The target was the large ribosomal subunit protein eL20 from Candidatus Nanopusillus sp.

Target sequence: MDKKVFRIKGVIVKRKLLRPKIKKEGLPTYRRVVITFERELVAVNEKDALEKIYSLYGGIHRVKRFQIKIKEIKEVPIEEVKDLQLKKFLLAIQNGEI

Starting nanobody, numbered sequentially rather than by an antibody scheme: QVKLEESGGGLVQAGGSLRLSCAASERTTSIIEMAWFRQAPGAEREFVAVILVSSGSAYYADSVKGRFTISRDNAKVTVYLQMNNLKREDTAVYFCAVDEFIGLSDNWEDYDYWGQGTQVTVSS

This is the structural model for those sequences.
Amino acid sequence: MDKKVFRIKGVIVKRKLLRPKIKKEGLPTYRRVVITFERELVAVNEKDALEKIYSLYGGIHRVKRFQIKIKEIKEVPIEEVKDLQLKKFLLAIQNGEI
Amino acid sequence: QVKLEESGGGLVQAGGSLRLSCAASERTTSIIEMAWFRQAPGAEREFVAVILVSSGSAYYADSVKGRFTISRDNAKVTVYLQMNNLKREDTAVYFCAVDEFIGLSDNWEDYDYWGQGTQVTVSS
């Protein structure tokens, strides 16, 4: 089995337009929004894991790659996996059930 | 703000070896990944190798795979590039670059901090 589990931690940085009900002063205002994330996923190496993270957030949050700041990538053993559905899936594979 | 010091360059005959070092200054932020790029006269900077400092995982340009090895010193924030079986086409100024985030990128535009460079010259 050449695939591994990686835990990836990082942030997504967005600008969010504040939407007052009545426009004041004629200029829009923006708020910097920082979303922290932690994901566990299956990949063959760190480069593969990075591409999967970019694809995931590009589809879900319409996030550009430069907005995604990765702070940590760590290979984790199955027993340390936090995502219970992923852990069940990995254990089923290990046990020959799928 | 971030200072990187490359060393180990010089003149070497084809087939020879050199070991480059890149040390971050005491005022650097945490080093997460470090890369080597090189630039021959009249060319763009070319990716050579990158290392994820925490794990030691390394990735190489195809042109140097099997000949060059990037490594790190866990006791210091120092990264090395061992260059073996050097060829004339390896002649370039070698730069180390640091990224505060993990990207493992072969694009020089993705790196924020750069050293001054060290000349490697491979003679016939």
């Amino acid at each position: 089995m050449d695939k591994k589990v990686f835990r990836i931690k990082g942030v997504i940085v967005k600008r969010k337009l504040l939407r007052p009900k009545i426009k004041k002063e004629g200029l829009p205002t923006y708020r910097r929004v920082v979303i922290t994330f932690e994901r566990e996923l299956v990949a063959v190496n760190e480069k593969d894991a990075l591409e999967k993270i970019y694809s995931l957030y590009g589809g879900i949050h319409r996030v550009k790659r430069f907005q995604i700041k990765i702070k940590e990538i760590k290979e984790v053993p199955i027993e340390e996996v936090k995502d219970l559905q992923l852990k069940k899936f990995l254990l089923a594979i290990q046990n020959g059930e799928i | 703000q971030v200072k990187l010091e490359e060393s180990g360059g010089g003149l070497v005959q084809a087939g020879g070896s050199l070991r480059l070092s890149c040390a971050a200054s005491e005022r650097t932020t945490s080093i997460i990944e470090m890369a080597w790029f090189r630039q021959a006269p009249g060319a763009e900077r070319e990716f050579v190798a990158v290392i994820l400092v925490s794990s030691g995982s390394a990735y190489y340009a195809d042109s140097v795979k099997g000949r060059f090895t990037i490594s790190r010193d866990n006791a210091k924030v120092t990264v090395y590039l061992q260059m073996n079986n050097l060829k004339r086409e390896d002649t370039a100024v070698y730069f180390c670059a640091v990224d505060e985030f993990i990207g493992l990128s072969d694009n020089w535009e993705d790196y924020d901090y750069w050293g001054q460079g060290t000349q490697v010259t491979v003679s016939s």

All structures and binding effects described here were computed, not measured.

## Mutant 1: positions 52, 59 and 101

The first mutant had tyrosine in place of Leu52, glutamine in place of Tyr59 and methionine in place of Phe101. In the nanobody's CDR2, Leu52 had rested against the target's Glu46, while Tyr59 hydrogen-bonded to Glu46's side chain and backbone and leaned on Lys47. Phe101, in CDR3, had lain against the target's Lys69 and Lys71.

Predicted affinity fell. The mutant could not be placed reliably on the target, and with three contacts disturbed at once, no single mutation could be blamed.

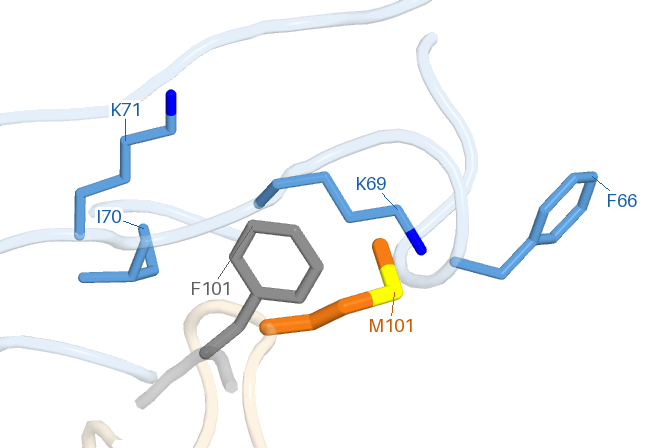
Methionine (orange) in place of Phe101 (gray), overlaid on the parent pose, with target residues Lys69, Ile70 and Lys71 in blue. Each close-up shows one of several predicted models, with close polar atoms joined by dashes; the text counts only contacts that most of the models share.

## Mutant 2: positions 32, 103 and 109

Next came lysine in place of Ile32, aspartate in place of Gly103 and arginine in place of Glu109. Ile32, in CDR1, had grazed the target's Lys71. In CDR3, Gly103 had brushed the target's Leu50 and Tyr54, and Glu109 had no consistent partner.

The result was a large predicted gain, and this became the parent sequence. The new residues kept the same faint or absent contacts, so the interface offered no explanation, and the credit belonged to the three together.

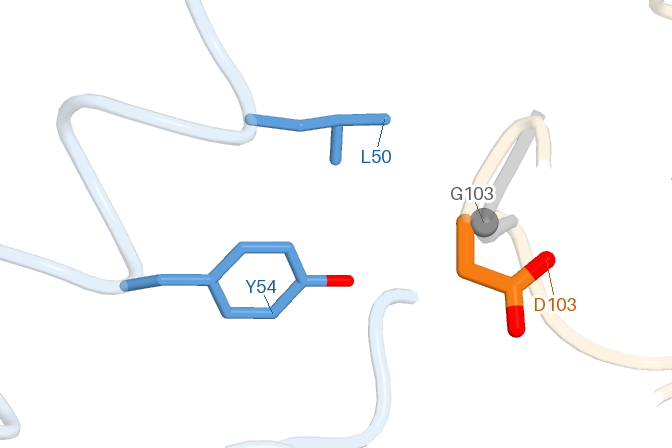
Aspartate in place of Gly103, near the target's Leu50 and Tyr54.

## Mutant 3: positions 57, 59 and 102

This mutant carried asparagine in place of Ser57, phenylalanine in place of Tyr59 and tryptophan in place of Ile102. Both CDR2 residues had hydrogen-bonded to the target's Glu46. Ile102, in CDR3, had nestled among the target's Leu50, Ile70, Glu72 and Ile73, with a backbone-to-backbone hydrogen bond to Ile70.

Computed binding went down sharply, and no dependable pose emerged. Phenylalanine lacks tyrosine's hydrogen-bonding hydroxyl, and tryptophan may have overfilled the space around position 102.

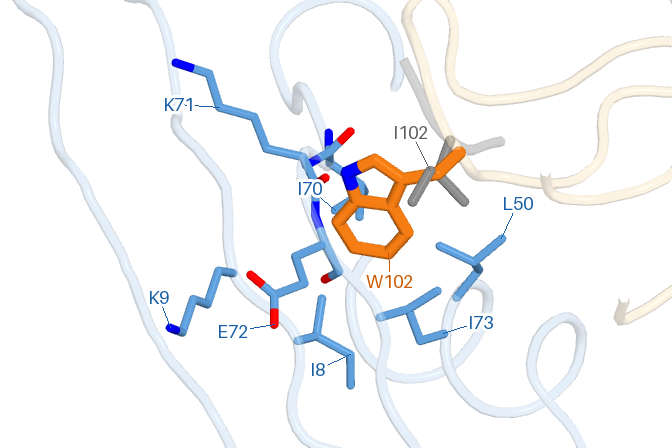
Tryptophan in place of Ile102, overlaid on the parent pose beside the target's Leu50, Ile70 and Ile73.

## Mutant 4: position 103

Here the only mutation was isoleucine in place of Asp103, which had lightly touched Leu50 and Tyr54 on the target's helix.

Predicted affinity was essentially unchanged, and the parent stayed. Ile103 only skimmed Leu50, while the binder's Phe101 gained contact with the target's Ile70 and Ile102 lost its packing against Leu50. Position 103 apparently did not need a negative charge.

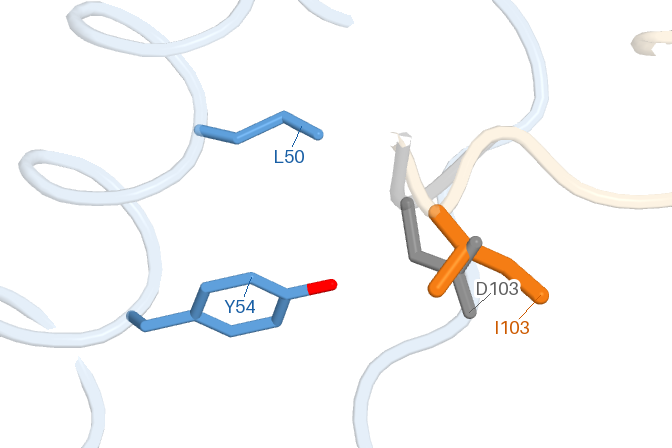
Isoleucine in place of Asp103, with the target's Leu50 and Tyr54.

## Mutant 5: position 102

Phenylalanine was tried in place of Ile102, which had spanned Leu50 on the target's helix and Ile70, Glu72 and Ile73 on its strand.

This was predicted to destabilize the complex severely, leaving the binding pose uncertain. Both side chains are hydrophobic, so shape was the likely problem: a broad, rigid ring may not fit where a compact, branched chain did.

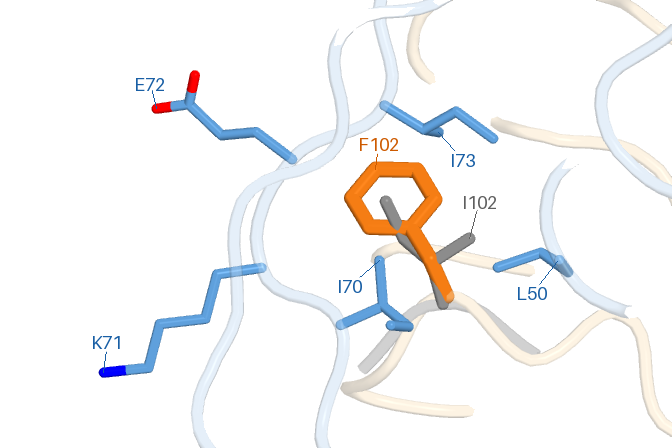
Phenylalanine in place of Ile102, among the target's Leu50, Ile70, Glu72 and Ile73.

## Mutant 6: positions 54, 57 and 104

The mutations were alanine in place of Ser54, glutamate in place of Ser57 and histidine in place of Leu104. Ser54 had grazed the target's Ile73, Ser57 had hydrogen-bonded to Glu46, and Leu104, in CDR3, had covered Glu46, Lys47 and Leu50.

The set was predicted to be very harmful and gave no trustworthy pose. The new glutamate could have repelled the target's Glu46, and polar histidine may have replaced leucine's greasy surface poorly.

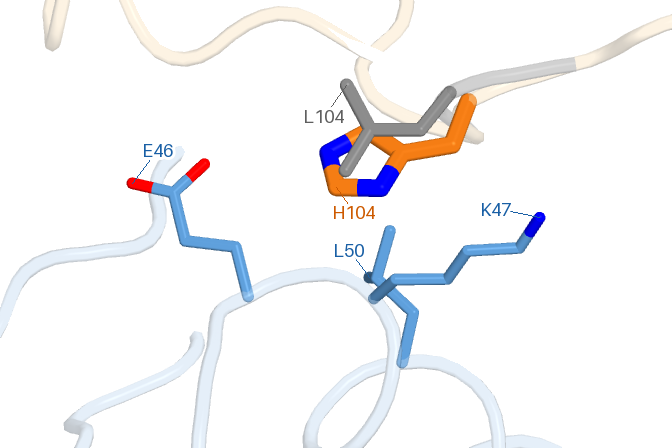
Histidine in place of Leu104, beside the target's Glu46, Lys47 and Leu50.

## Mutant 7: positions 101 and 104

This mutant paired tryptophan in place of Phe101 with serine in place of Leu104. The old residues had lain on the target's strand (Lys69, Lys71) and helix (Glu46, Lys47, Leu50), respectively.

Predicted affinity fell steeply, and the complex could not be modelled with confidence. Serine probably gave up much of leucine's hydrophobic contact, though the larger ring at 101 may also have contributed.

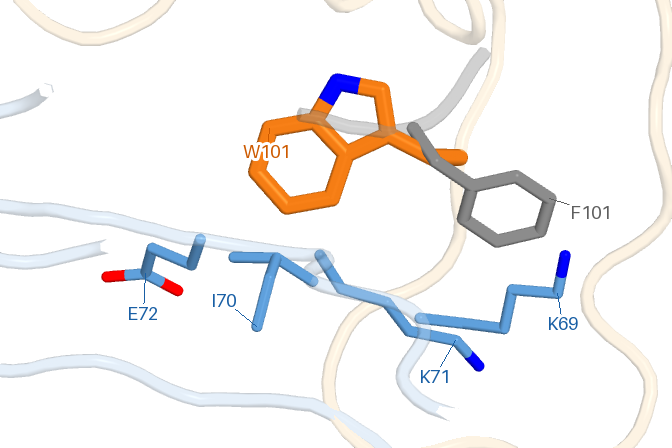
Tryptophan in place of Phe101, overlaid on the parent pose near the target's Lys69 and Lys71.

## Mutant 8: position 55

Tryptophan went in place of Ser55, a CDR2 residue that had made only slight contact with the target's Glu46.

A large predicted loss followed, with no convincing pose. Even a lightly touching residue can have little room to grow, and the bulky ring plausibly crowded the CDR2 residues gathered around Glu46.

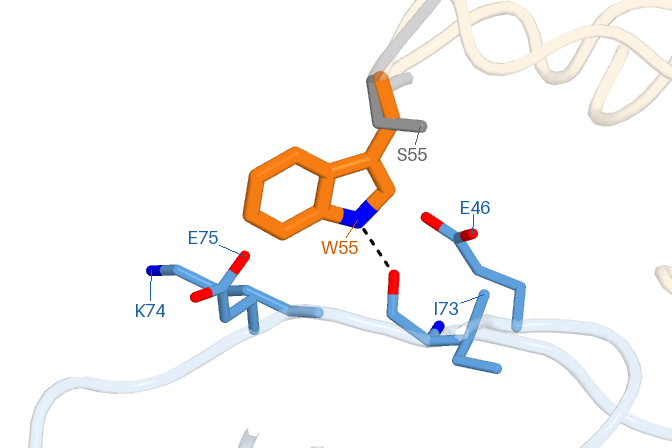
Tryptophan in place of Ser55, near the target's Glu46, Ile73, Lys74 and Glu75.

## Mutant 9: positions 32 and 52

Phenylalanine in place of Lys32 was combined with glutamate in place of Leu52. Lys32 had brushed the target's Lys71, and Leu52 had rested against Glu46.

Computed binding went far down, and the nanobody's placement became unreliable. A carboxylate beside the target's acidic Glu46 was a plausible cause, although the mutation at 32 was never tested separately.

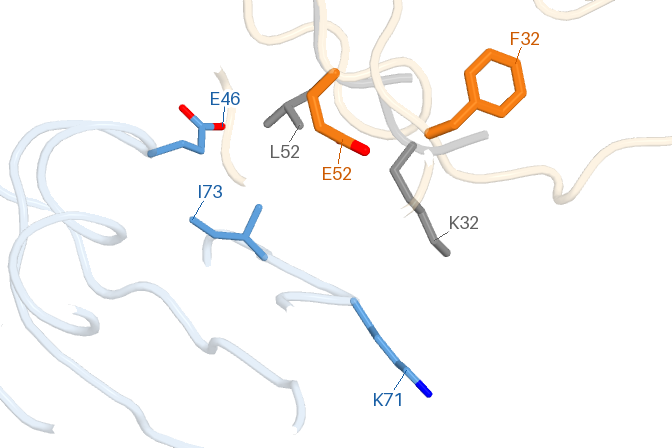
Glutamate in place of Leu52 and phenylalanine in place of Lys32, overlaid on the parent pose with the target's Glu46, Lys71 and Ile73.

## Mutant 10: positions 57, 102 and 103

This mutant had alanine in place of Ser57, valine in place of Ile102 and tyrosine in place of Asp103. Ser57 had hydrogen-bonded to the target's Glu46, Ile102 had sat between its helix and strand, and Asp103 had skimmed Leu50 and Tyr54.

The combination was predicted to be harmful. Ala57 touched Glu46 without hydrogen-bonding, and Val102 kept the backbone bond to Ile70 and most of the packing but lost Glu72. Tyr103 formed a hydrogen bond to the target's Lys69, which apparently did not compensate.

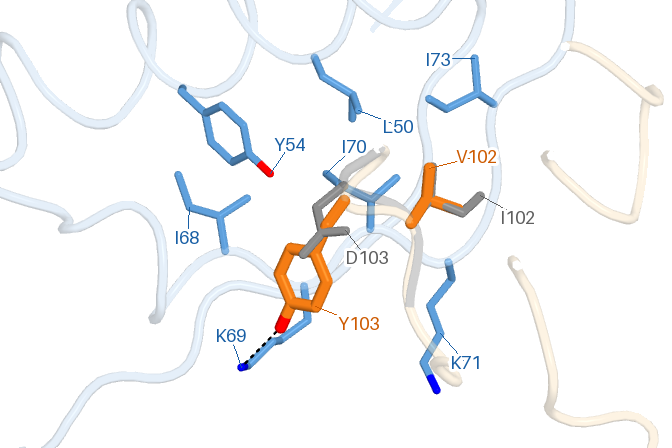
Valine in place of Ile102 and tyrosine in place of Asp103, with the target's Leu50, Tyr54, Lys69 and Ile70.

## Mutant 11: position 59

Lysine was put in place of Tyr59, which had made two hydrogen bonds to the target's Glu46 and leaned on Lys47.

Predicted affinity dropped markedly, and no credible pose was found. Although lysine could in principle pair with Glu46, it probably could not reproduce tyrosine's ring and precisely held hydroxyl, and it brought positive charge near Lys47.

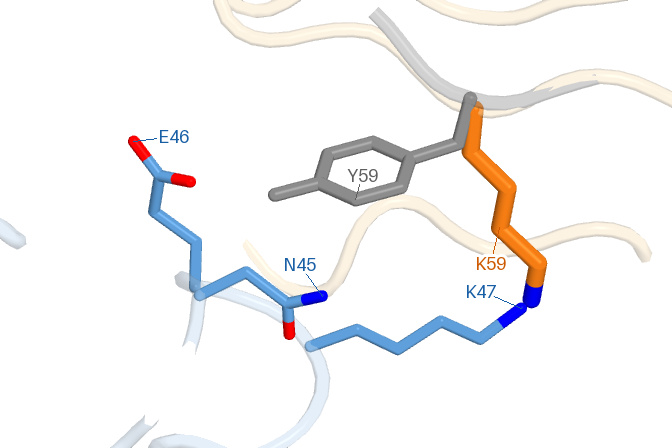
Lysine in place of Tyr59, overlaid on the parent pose by the target's Asn45, Glu46 and Lys47.

## Mutant 12: position 103

The next mutation was serine in place of Asp103, at the fringe of the target's Leu50 and Tyr54.

It was predicted to stabilize the complex and entered the parent sequence. Ser103 made the same light contacts, and the binder's Ile102 lost its packing against Leu50, so contacts did not explain the gain. A small, neutral side chain may suit this edge better than either aspartate or isoleucine.

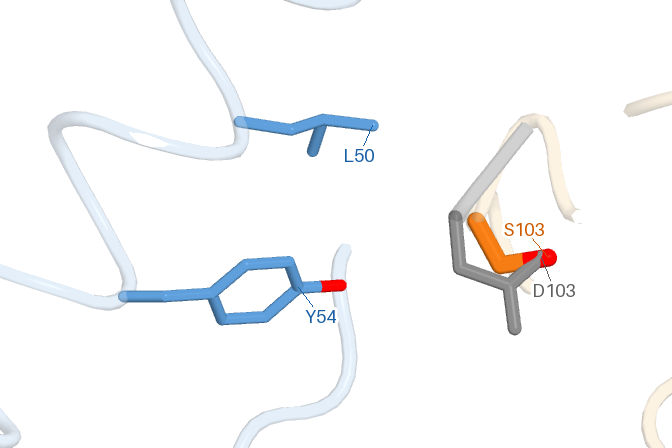
Serine in place of Asp103, next to the target's Leu50 and Tyr54.

## Mutant 13: positions 101 and 104

Glycine in place of Phe101 came with phenylalanine in place of Leu104. Phe101 had lain against the target's Lys69 and Lys71, and Leu104 against Glu46, Lys47 and Leu50.

The pair was predicted to destabilize the complex greatly. Phe104 retained all three of leucine's partners, whereas Gly101 left both lysines and merely grazed Ile70. That suggested, without isolating it, a cost for removing the ring from the lysines' hydrocarbon stems.

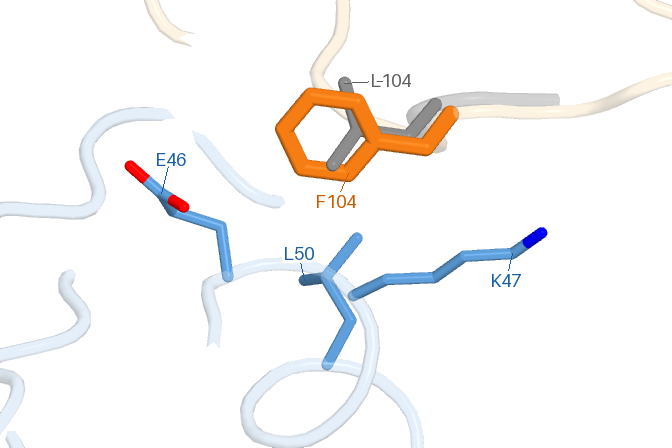
Phenylalanine in place of Leu104, against the target's Glu46, Lys47 and Leu50.

## Mutant 14: positions 58 and 112

This mutant had glycine in place of Ala58, in CDR2, and glutamate in place of Asp112, in CDR3. Neither old residue had consistently touched the target.

Computed binding went up, and both mutations joined the parent sequence. The new residues also stayed clear of the target, but the binder's Leu104 gained a backbone hydrogen bond to the target's Lys47. One or both mutations may have subtly repositioned the loops.

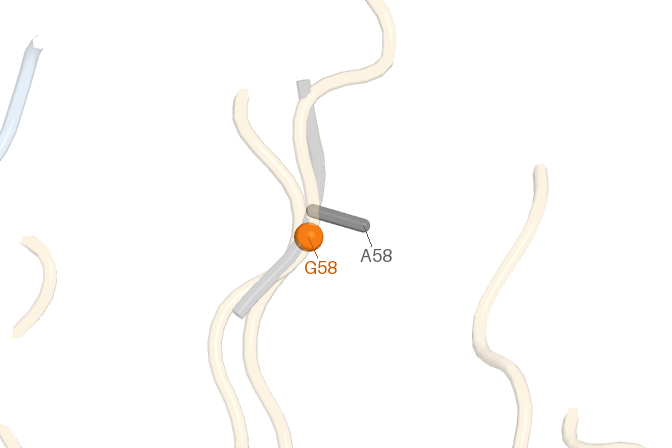
Glycine in place of Ala58, with no target residue close enough to draw.

## Mutant 15: position 29

Serine was tested in place of Thr29, a CDR1 residue without a lasting partner on the target.

The mutation was predicted to be harmless but no real help, and it was not kept. Ser29 found no partner either, so losing one methyl group there probably mattered little.

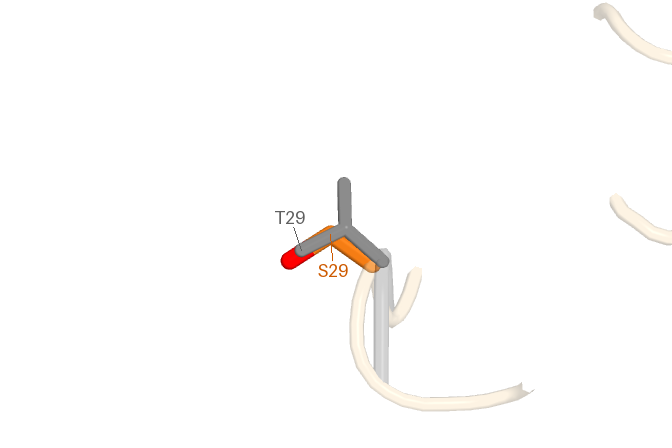
Serine in place of Thr29, with no target residue near enough to show.

## Mutant 16: positions 102, 103 and 104

Three CDR3 neighbors changed together: phenylalanine in place of Ile102, tryptophan in place of Ser103 and asparagine in place of Leu104. Ile102 had gripped the target's Ile70, Glu72 and Ile73, and Ser103 had brushed Leu50 and Tyr54. Leu104 had covered Glu46, Lys47 and Leu50, hydrogen-bonding to Lys47.

The predicted loss was large, and the pose was unresolved. Phe102 alone had already been very damaging in the predictions, so it may have been sufficient here.

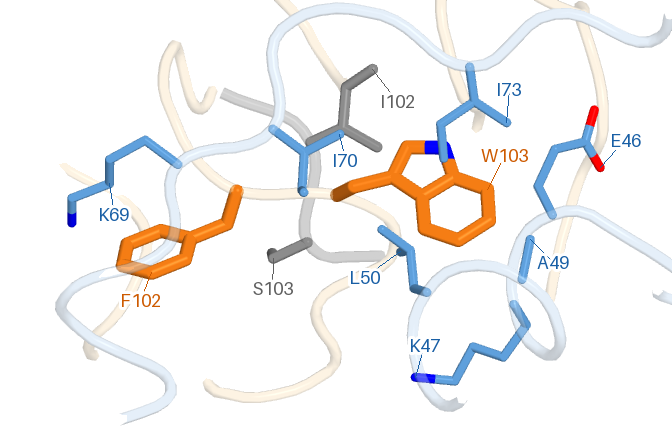
Phenylalanine in place of Ile102 and tryptophan in place of Ser103, overlaid on the parent pose near the target's Leu50, Ile70 and Ile73.

## Mutant 17: positions 59 and 101

Histidine in place of Tyr59 accompanied isoleucine in place of Phe101. In this parent, Tyr59 had touched the target's Asn45 and Lys47 and made both hydrogen bonds to Glu46, while Phe101 had contacted Lys69 and Lys71.

Predicted affinity fell a long way. His59 only skimmed Glu46 and Lys47, and Ile101 kept just Lys69. The binder's Ile102 regained Leu50, but Ser55 lost a hydrogen bond it had by then acquired to Glu46. Both replacements seemed too short to reach all the old partners.

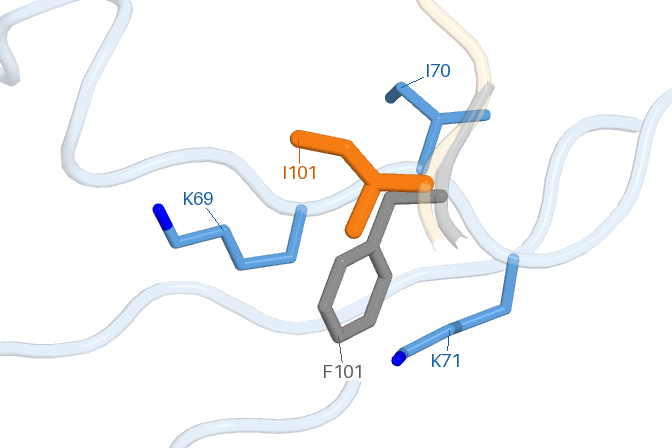
Isoleucine in place of Phe101, beside the target's Lys69, Ile70 and Lys71.

## Mutant 18: position 59

Aspartate went in place of Tyr59, the partner of the target's Asn45, Glu46 and Lys47.

It was predicted to be harmful. Asp59 formed a salt bridge with Lys47, but tyrosine's bonds to Glu46 vanished, as did the hydrogen bonds from the binder's Ser55 to Glu46 and Leu104 to Lys47. One ion pair was apparently worth less than that network.

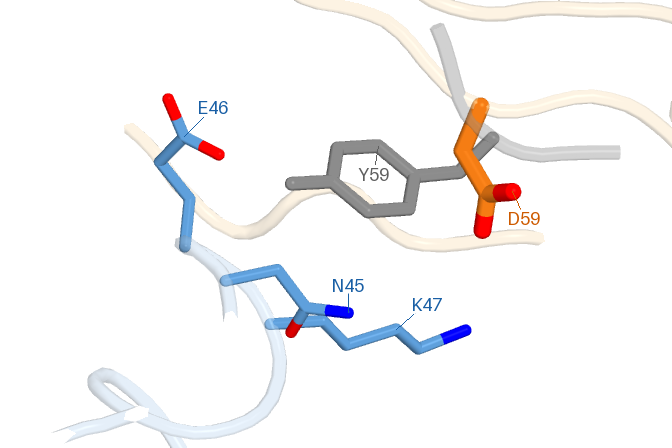
Aspartate in place of Tyr59, with the target's Asn45, Glu46 and Lys47.

## Mutant 19: positions 52 and 103

This mutant had phenylalanine in place of Leu52 and alanine in place of Ser103. Leu52 had rested against the target's Glu46, and Ser103 had lightly touched Leu50 and Tyr54.

Computed binding went down heavily, without a dependable pose. Since position 103 had accepted varied side chains, crowding by the ring at 52 was the likelier cause.

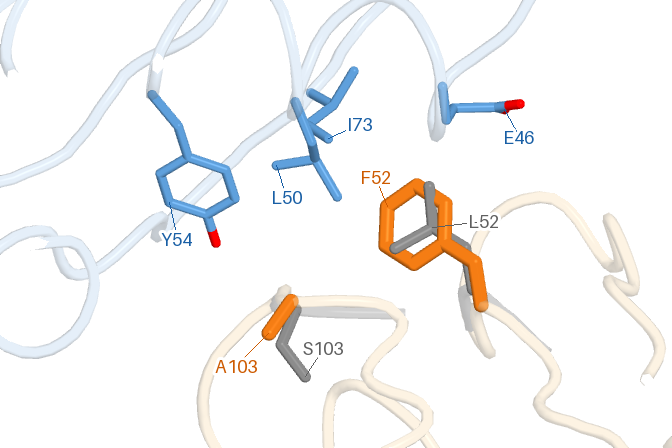
Phenylalanine in place of Leu52 and alanine in place of Ser103, near the target's Glu46, Leu50, Tyr54 and Ile73.

## What the target wants

The best design was mutant 14, with a confidently modelled interface and predicted affinity far above the start. It carried Lys32, Gly58, Ser103, Arg109 and Glu112.

Final sequence: QVKLEESGGGLVQAGGSLRLSCAASERTTSIKEMAWFRQAPGAEREFVAVILVSSGSGYYADSVKGRFTISRDNAKVTVYLQMNNLKREDTAVYFCAVDEFISLSDNWRDYEYWGQGTQVTVSS

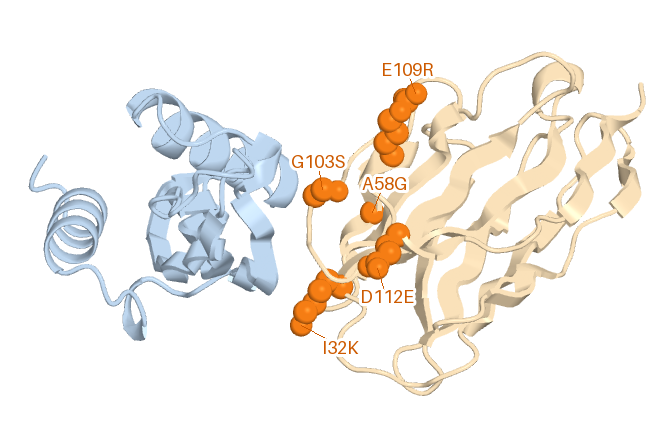
The final complex, with the target in pale blue, the binder in pale orange and side chains that differ from the start as orange spheres.

The predictions favored surrounding the target's Glu46 with neutral hydroxyl groups from the binder's Ser55, Ser57 and Tyr59, with Leu52 alongside. In CDR3, they favored hydrophobic side chains of particular shapes: Phe101 across the target's Lys69 and Lys71, branched Ile102 against Ile70, Glu72 and Ile73 with its backbone bonded to Ile70, and Leu104 over Glu46, Lys47 and Leu50.

They disfavored replacing Tyr59 and putting large rings at 55 or 102. Acids or rings at 52, glutamate at 57, smaller residues at 101 and polar ones at 104 also looked unfavorable, though these were only tried in combinations. Every predicted gain came from leaving the main contact residues intact and changing positions at the edge of the interface or outside it, including a small, neutral serine at 103.